The starting design is a nanobody against a GatB/YqeY domain-containing protein from a Caldilineaceae bacterium. All structures and outcomes here reflect a computer's prediction of the interface, not laboratory measurements.

Target: MSIIILRERMSQDLRTAMKHRDKVAVSLLRTLMATLDNAEAVAVDHANLPKVPTTERYEVARKELTPDEIQQLLERELADRQCTRNEYVALGLTEEVTRLETEIELIAAYL

Starting nanobody: QVQLQESGGGLVQAGGSLRLSCATSTHISNFRFMAWFRQAPGKEREFVAVLFLKDGRTDYANSVKNRFTISRDNAKNTVYLQMNSLKPEDTAVYYCAALDKGSGGIGGQDGLNWGQGTQVTVSS

Folding the sequences together gives this model.
Amino acid sequence: MSIIILRERMSQDLRTAMKHRDKVAVSLLRTLMATLDNAEAVAVDHANLPKVPTTERYEVARKELTPDEIQQLLERELADRQCTRNEYVALGLTEEVTRLETEIELIAAYL
Amino acid sequence: QVQLQESGGGLVQAGGSLRLSCATSTHISNFRFMAWFRQAPGKEREFVAVLFLKDGRTDYANSVKNRFTISRDNAKNTVYLQMNSLKPEDTAVYYCAALDKGSGGIGGQDGLNWGQGTQVTVSS
């Protein structure tokens, strides 16, 4: 799935979750979209820039994520939540377990 | 073998304070989390507080929120439970527990490393 198609689906799902006041889905989708934005951002190292004064050389370069990179990113997000879920099971924190299971299902829907 | 040793328990008046310590035999960074549980006579062991060591996040049981604070000292491989505004209902044996970083956490509470416990008694 291309990043363009994924962002469109996530944006539509975010609007739907907001209409339904689904706080878990809203929070998760905002987090996933921020994670995608961070993964595409490539910061320019200002210490290595020429001393010539040009503002155009300070633009942040972006790397478009490939379908394989998108899948690896979402699988990492899924695995992190599975790990956290297991931690909350060990602690006996059942409400947190339920929230994480919902988040896991939502992430899995994009894989 | 990871060993956890609690200390700092004792008798205290209602409204008073105590600080519990849990020293570990290994570097604290070897854990995913460290936590405190307690067990009152005739009751099941219940969660009190947790410190997640990756990001420093904490969480508390509702019955102790805003009165108890979990913290750490990495140099001493020790986690603390500061207990303020103590009530008779806080009387229990307090246990330190830790989840190893390499564990998947699948065994529930049986998969934790447990200390031996320290008695806290709050008199009215």

Numbering runs sequentially along each chain, with no antibody scheme. The nanobody sits on a mostly helical patch, gathering Phe33 (CDR1), Phe37 and Phe47 (framework), and Val50 and Phe52 (CDR2) around the target's Leu91. Binder Arg32 forms a salt bridge with target Glu87, Arg57 hydrogen-bonds to target Tyr88, and in CDR3 the Gly104 backbone hydrogen-bonds to target Asn86. Binder Asp59 lies near a like charge, target Glu96.

Each mutant is made from the current lead, initially this nanobody.

## Mutant 1: F33W+L99Y+G105D+G108S

Phe33 rests against target Glu87, Ala90 and Leu91, while the three CDR3 residues only graze that helix. The mutant ranks far lower, with no reliable pose. Tryptophan may be too bulky here, though any of the four mutations could be responsible.

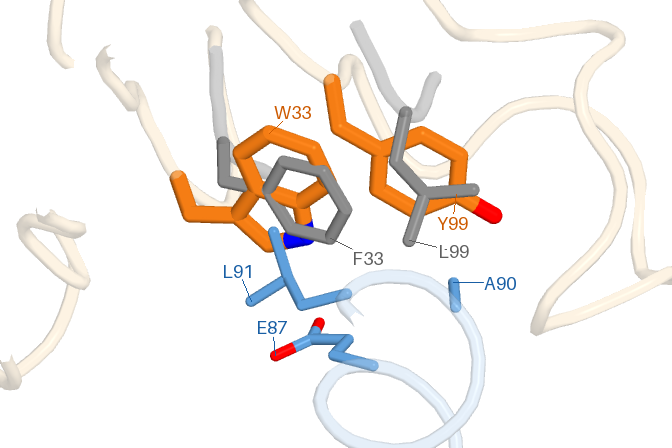
F33W and L99Y by target Glu87, Ala90 and Leu91, with old side chains gray, new ones orange and target residues blue. The close-ups each come from a single predicted structure, whose polar contacts are dashed; some don't hold up in repeat predictions, and the text doesn't count them.

## Mutant 2: F33I+V50M

Both original side chains contact target Leu91. Replacing them is predicted to be strongly deleterious, and the binder cannot be placed with confidence. Both replacements are hydrophobic, so shape probably matters as well as greasiness.

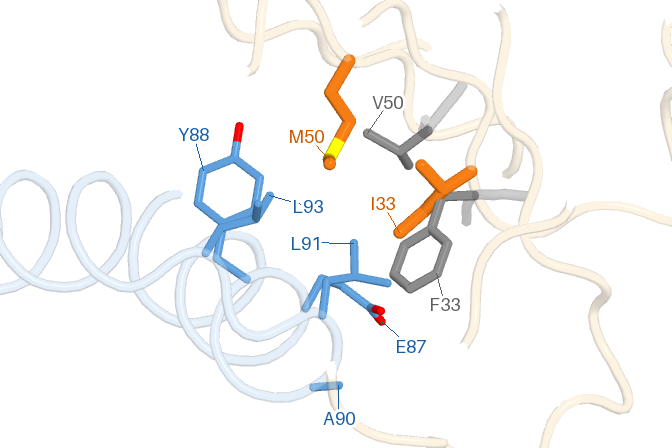
F33I and V50M near target Glu87, Tyr88 and Leu91.

## Mutant 3: S103V+G108T

Ser103 has no lasting target contact, and Gly108 brushes target Ala90. This mutant outperforms the start in silico and becomes the current lead. Thr108 skims target Val89 and Ala90, while Arg32 loses its packing against target Glu87. These contacts do not explain the gain.

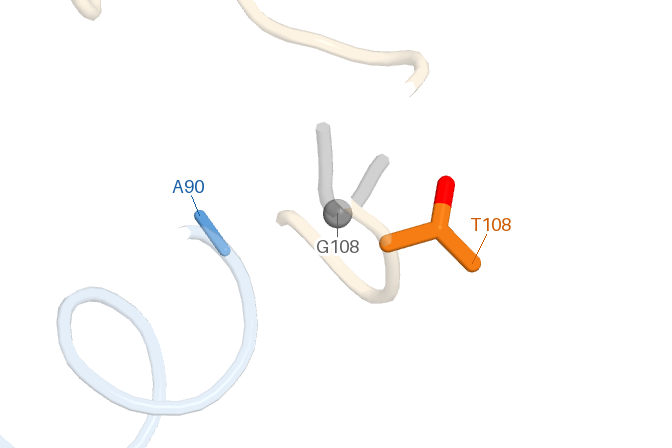
G108T beside target Ala90.

## Mutant 4: F33Y+R57M+G105T+T108A

Phe33 lies against target Glu87 and Leu91, Arg57 hydrogen-bonds to target Tyr88, and Gly105 and Thr108 make glancing contacts. The result is a much poorer predicted binder, lacking a dependable pose. Burying a hydroxyl or removing the hydrogen bond could be costly.

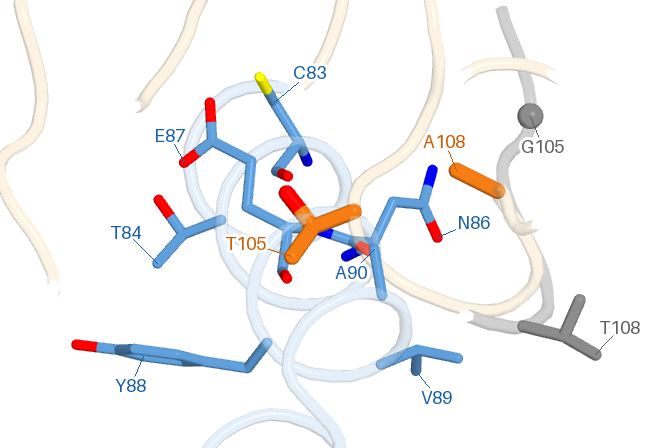
G105T and T108A, laid onto the lead's pose, near target Asn86, Glu87 and Ala90.

## Mutant 5: A35V+I106L

Ala35 just reaches target Leu91, as Ile106 does target Asn86. The modelled interaction gets much weaker, and no convincing pose emerges. Perhaps valine crowds the side chains surrounding target Leu91, although its effect is not isolated.

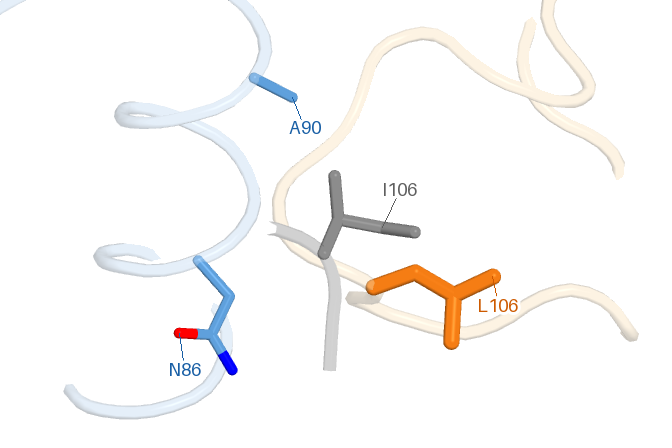
I106L near target Asn86 and Ala90.

## Mutant 6: V50P+L112F

Val50 presses on target Leu91, and Leu112 lightly touches target Ala90. This pair underperforms badly in silico. Yet Pro50 keeps its contact, Phe112 packs against target Ala90, and binder Phe47 gains target Gly92. Proline, which lacks a backbone NH, may disturb its strand enough to outweigh the added packing.

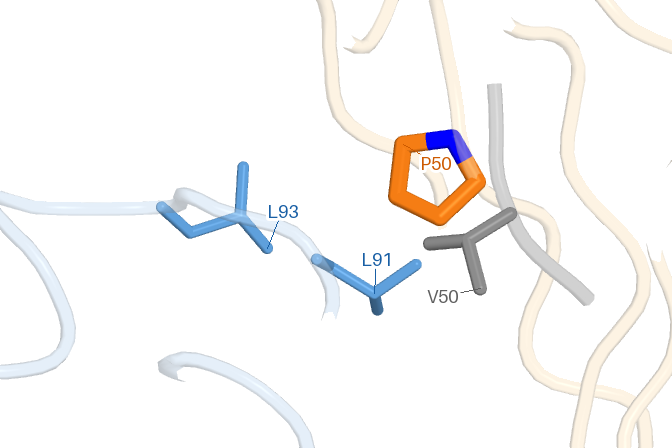
V50P beside target Leu91 and Leu93.

## Mutant 7: I106P+G107F

Ile106 and Gly107 graze target Asn86 and Val89, respectively. The change is predicted to be neutral, so the lead stays. Phe107 settles against target Asn86 and Glu87 while Pro106 makes no steady contact. Extra packing alone need not improve a design.

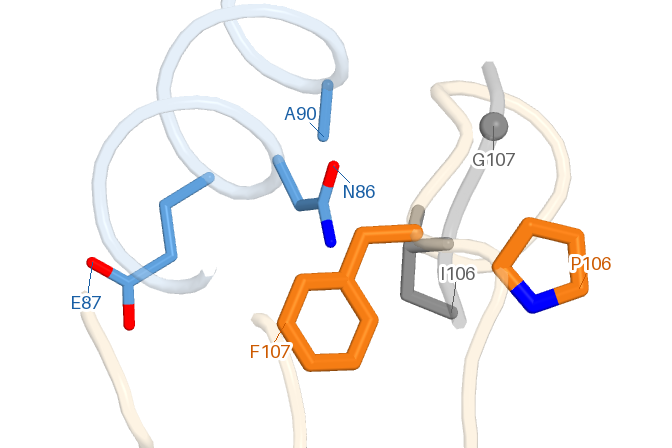
G107F and I106P near target Asn86, Glu87 and Ala90, with the old binder superimposed.

## Mutant 8: F52N+R57L+I106M+Q109F

Phe52 contacts target Glu87, Tyr88 and Leu91, and Arg57 hydrogen-bonds to that tyrosine. Ile106 brushes target Asn86, and Gln109 rests on target Ala90. The combination ranks far lower and has no trustworthy pose. Removing both aromatic packing and a hydrogen bond from CDR2 is a plausible cause.

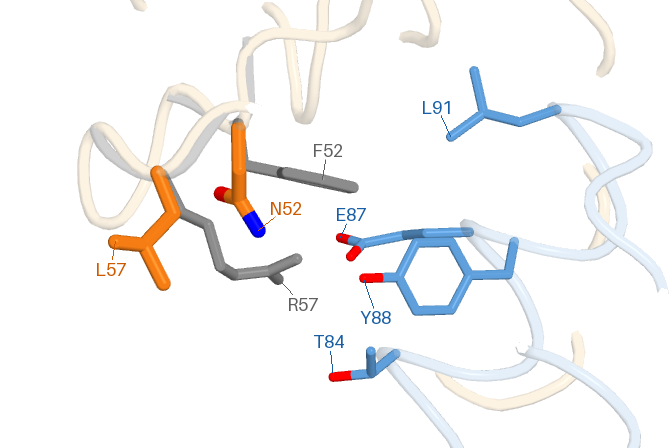
F52N and R57L, laid onto the lead's pose, near target Glu87, Tyr88 and Leu91.

## Mutant 9: G105D+I106P+G107P+L112F

All four original CDR3 residues only skim the target, at its Asn86, Val89 or Ala90. The modelled interaction gets stronger, making this the current lead. Both prolines pack against target Asn86, and Pro107 and Phe112 against target Ala90, while Asp105 stays peripheral. Arg32 regains its packing with target Glu87, though Phe52 loses target Leu91. The prolines may stiffen the glycine-rich loop into a suitable shape, but no single mutation can be credited.

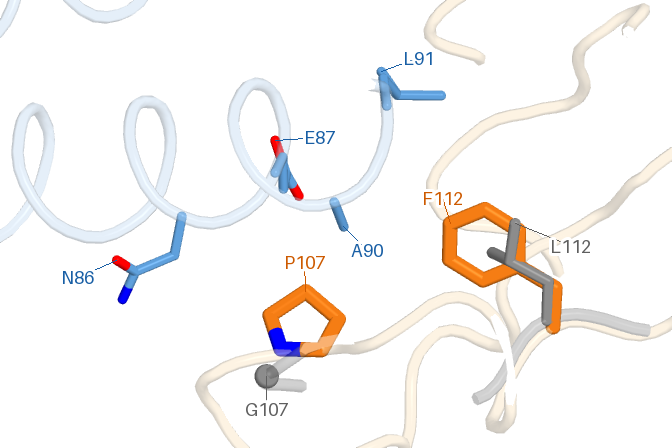
G107P and L112F near target Asn86, Ala90 and Leu91, with the old binder superimposed.

## Mutant 10: R32L+F33Y+D105N+P106K

Arg32 pairs with target Glu87, and Phe33 contacts target Glu87 and Leu91. Pro106 leans on target Asn86, which Asp105 grazes. These mutations are predicted to be highly deleterious, leaving the pose uncertain. Losing the salt bridge may contribute, as may F33Y, shared with mutant 4.

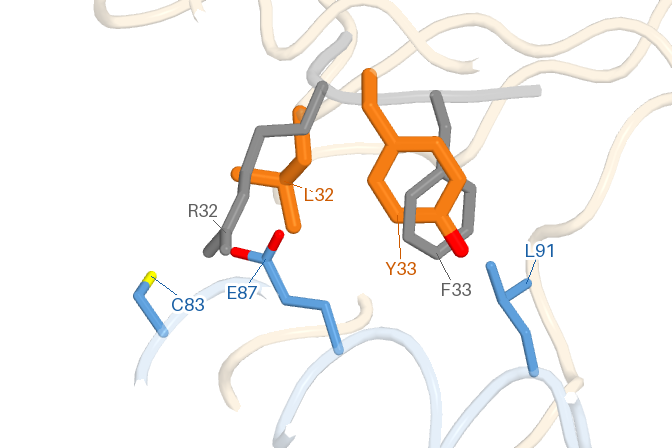
F33Y and R32L near target Cys83, Glu87 and Leu91.

## Mutant 11: R32Y+F52N+D105T+F112L

Arg32 supplies the salt bridge, Phe52 covers target Glu87 and Tyr88, Asp105 skims target Cys83 and Asn86, and Phe112 meets target Ala90. In silico, the mutant underperforms by a wide margin. Tyr32 hydrogen-bonds to the target's Cys83 backbone, Asn52 and Leu112 keep only faint contact, and Thr105 disengages. Binder Arg57 leaves target Tyr88 for Glu87, and Gln109 loses a hydrogen bond to the target's Ala90 backbone. The new polar contacts apparently cannot repay the losses.

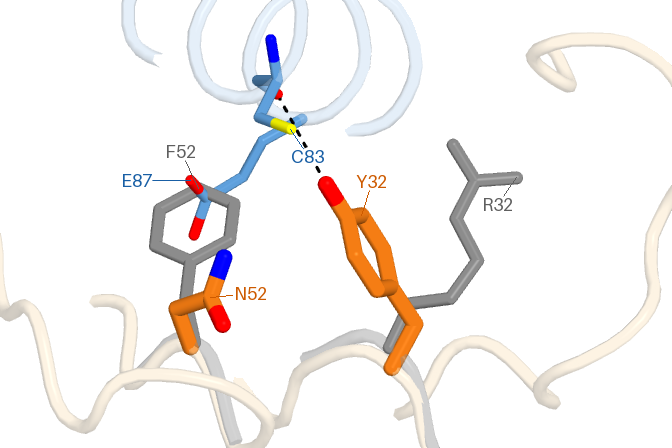
F52N and R32Y near target Cys83 and Glu87, with the old binder superimposed.

## Mutant 12: V50M+R57N+P107H+Q109M

Val50 contacts target Leu91, and Pro107 target Asn86 and Ala90. Arg57 and Gln109 hydrogen-bond to the target's Tyr88 and Ala90 backbone, respectively. This is a far poorer predicted binder, with no reliable placement. As in mutant 2, methionine may overfill position 50, though the other changes could matter equally.

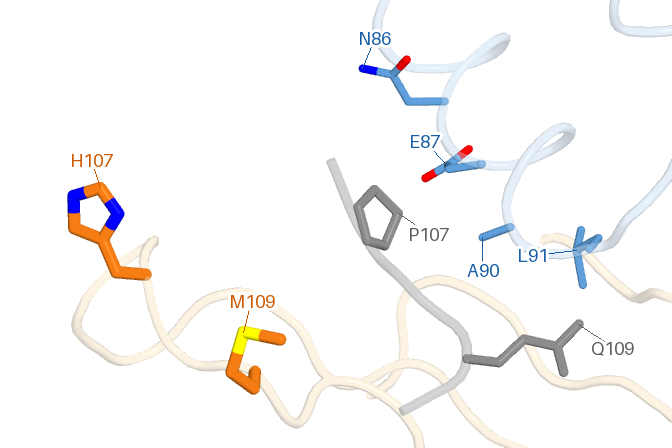
Q109M and P107H, laid onto the lead's pose, near target Asn86, Ala90 and Leu91.

## Mutant 13: F33R+D59Y+P107Q+T108W

Phe33 and Pro107 pack along the target helix, and Thr108 brushes its Ala90. Asp59 hydrogen-bonds to target Tyr88, close to target Glu96. The mutant ranks much lower, its pose unresolved. A charged arginine beside the target's nonpolar Leu91 is one likely problem.

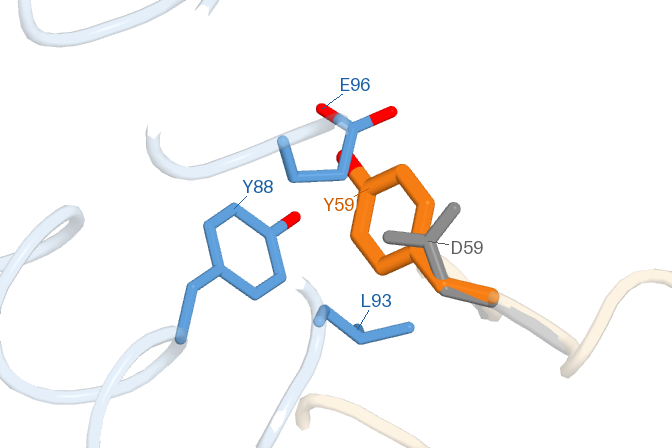
D59Y, laid onto the lead's pose, near target Tyr88, Leu93 and Glu96.

## Mutant 14: K54R+G104T

Neither Lys54 nor Gly104 consistently touches the target in the current lead. The modelled interaction is essentially unchanged, and the lead is kept. Neither replacement makes steady contact, which probably explains the indifference.

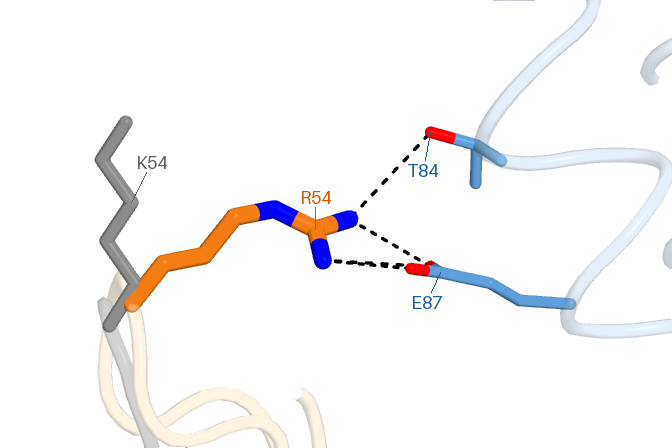
K54R near target Thr84 and Glu87.

## Mutant 15: D105T+P107R

Asp105 grazes target Cys83 and Asn86, while Pro107 sits against target Asn86 and Ala90. The pair is predicted to be deleterious. Thr105 gains packing with target Asn86 and Glu87, but Arg107 finds no steady partner, and binder Pro106 and Arg32 lose packing. This suggests that Pro107 helps position the loop.

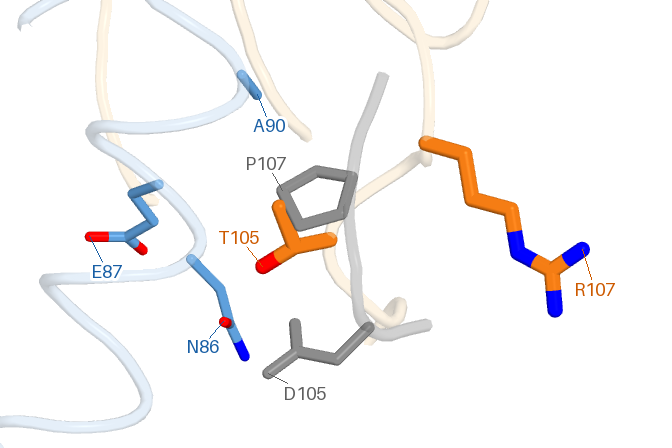
P107R and D105T near target Asn86, Glu87 and Ala90, with the old binder superimposed.

## Mutant 16: F52L+G102S+G104T+G111D

Phe52 lies against target Glu87 and Tyr88, whereas the three glycines lack lasting contacts. The mutant is a better predicted binder and becomes the current lead. Leu52 keeps target Tyr88, and the new CDR3 residues remain unengaged. Elsewhere, binder Lys54 gains a salt bridge with target Asp80, and Asp105 a hydrogen bond to target Asn86. A smaller residue at 52 or a less flexible CDR3 may let these form.

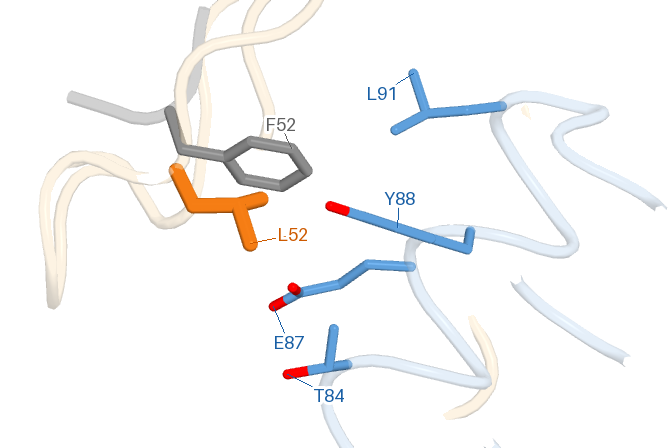
F52L near target Thr84, Glu87, Tyr88 and Leu91.

## Mutant 17: R32H+K54L+R57M+D59M

Arg32 and Lys54 pair with target Glu87 and Asp80. Arg57 now only brushes target Tyr88, to which Asp59 hydrogen-bonds. The modelled interaction gets weaker. His32 still packs against target Glu87, and Met59 spreads over target Tyr88, Leu93 and Glu96, but both salt bridges and the hydrogen bonds from Asp59 and Asp105 disappear. Those losses seem to outweigh the added packing and relief of charge repulsion.

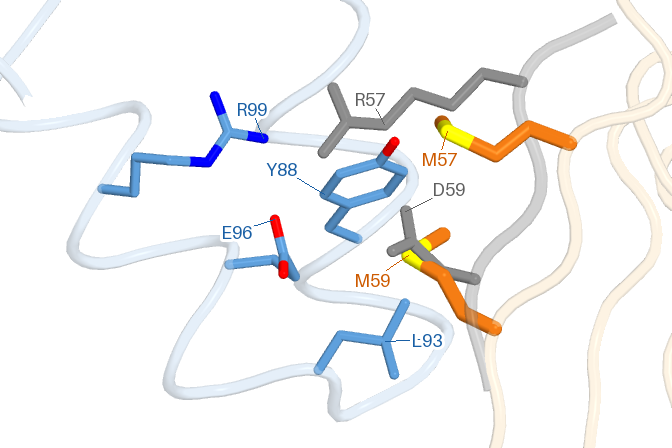
D59M and R57M near target Tyr88, Leu93 and Glu96.

## What the predictions favor

Mutant 16 is the best design overall, carrying F52L+G102S+S103V+G104T+G105D+I106P+G107P+G108T+G111D+L112F. It ranks far higher than the start, and its interface is predicted with moderate confidence.

Final nanobody: QVQLQESGGGLVQAGGSLRLSCATSTHISNFRFMAWFRQAPGKEREFVAVLLLKDGRTDYANSVKNRFTISRDNAKNTVYLQMNSLKPEDTAVYYCAALDKSVTDPPTQDDFNWGQGTQVTVSS

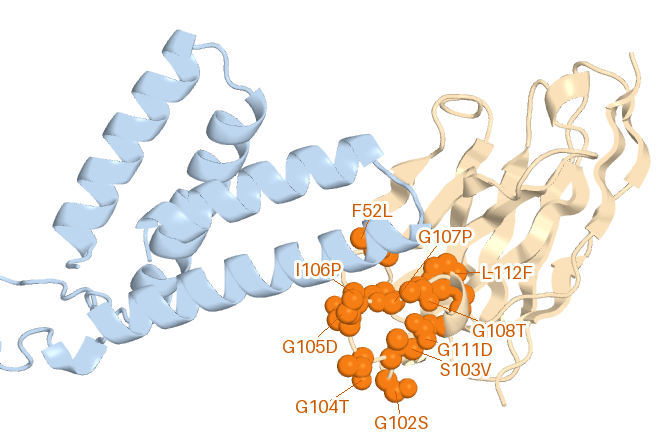
The final complex, with the target pale blue, the binder pale orange and side chains that differ from the start as orange spheres.

The predictions favor a close hydrophobic fit around target Leu91, supplied by binder Phe33, Phe37, Phe47, Val50 and Phe112, with Leu52 against target Tyr88. Along the helix they favor a CDR3 with fewer glycines, where Pro106 and Pro107 rest on target Asn86.

Around this core, the preferred partners are polar: positive Arg32 and Lys54 for target Glu87 and Asp80, and hydrogen-bonding Asp59, Asp105 and Gln109 for the target's Tyr88, Asn86 and Ala90 backbone.

The predictions argue against replacing binder Phe33, Val50 or Pro107, putting asparagine at 52, or trading the salt bridges for hydrophobic contact. Because every mutant changes several positions, these preferences are inferred from combinations.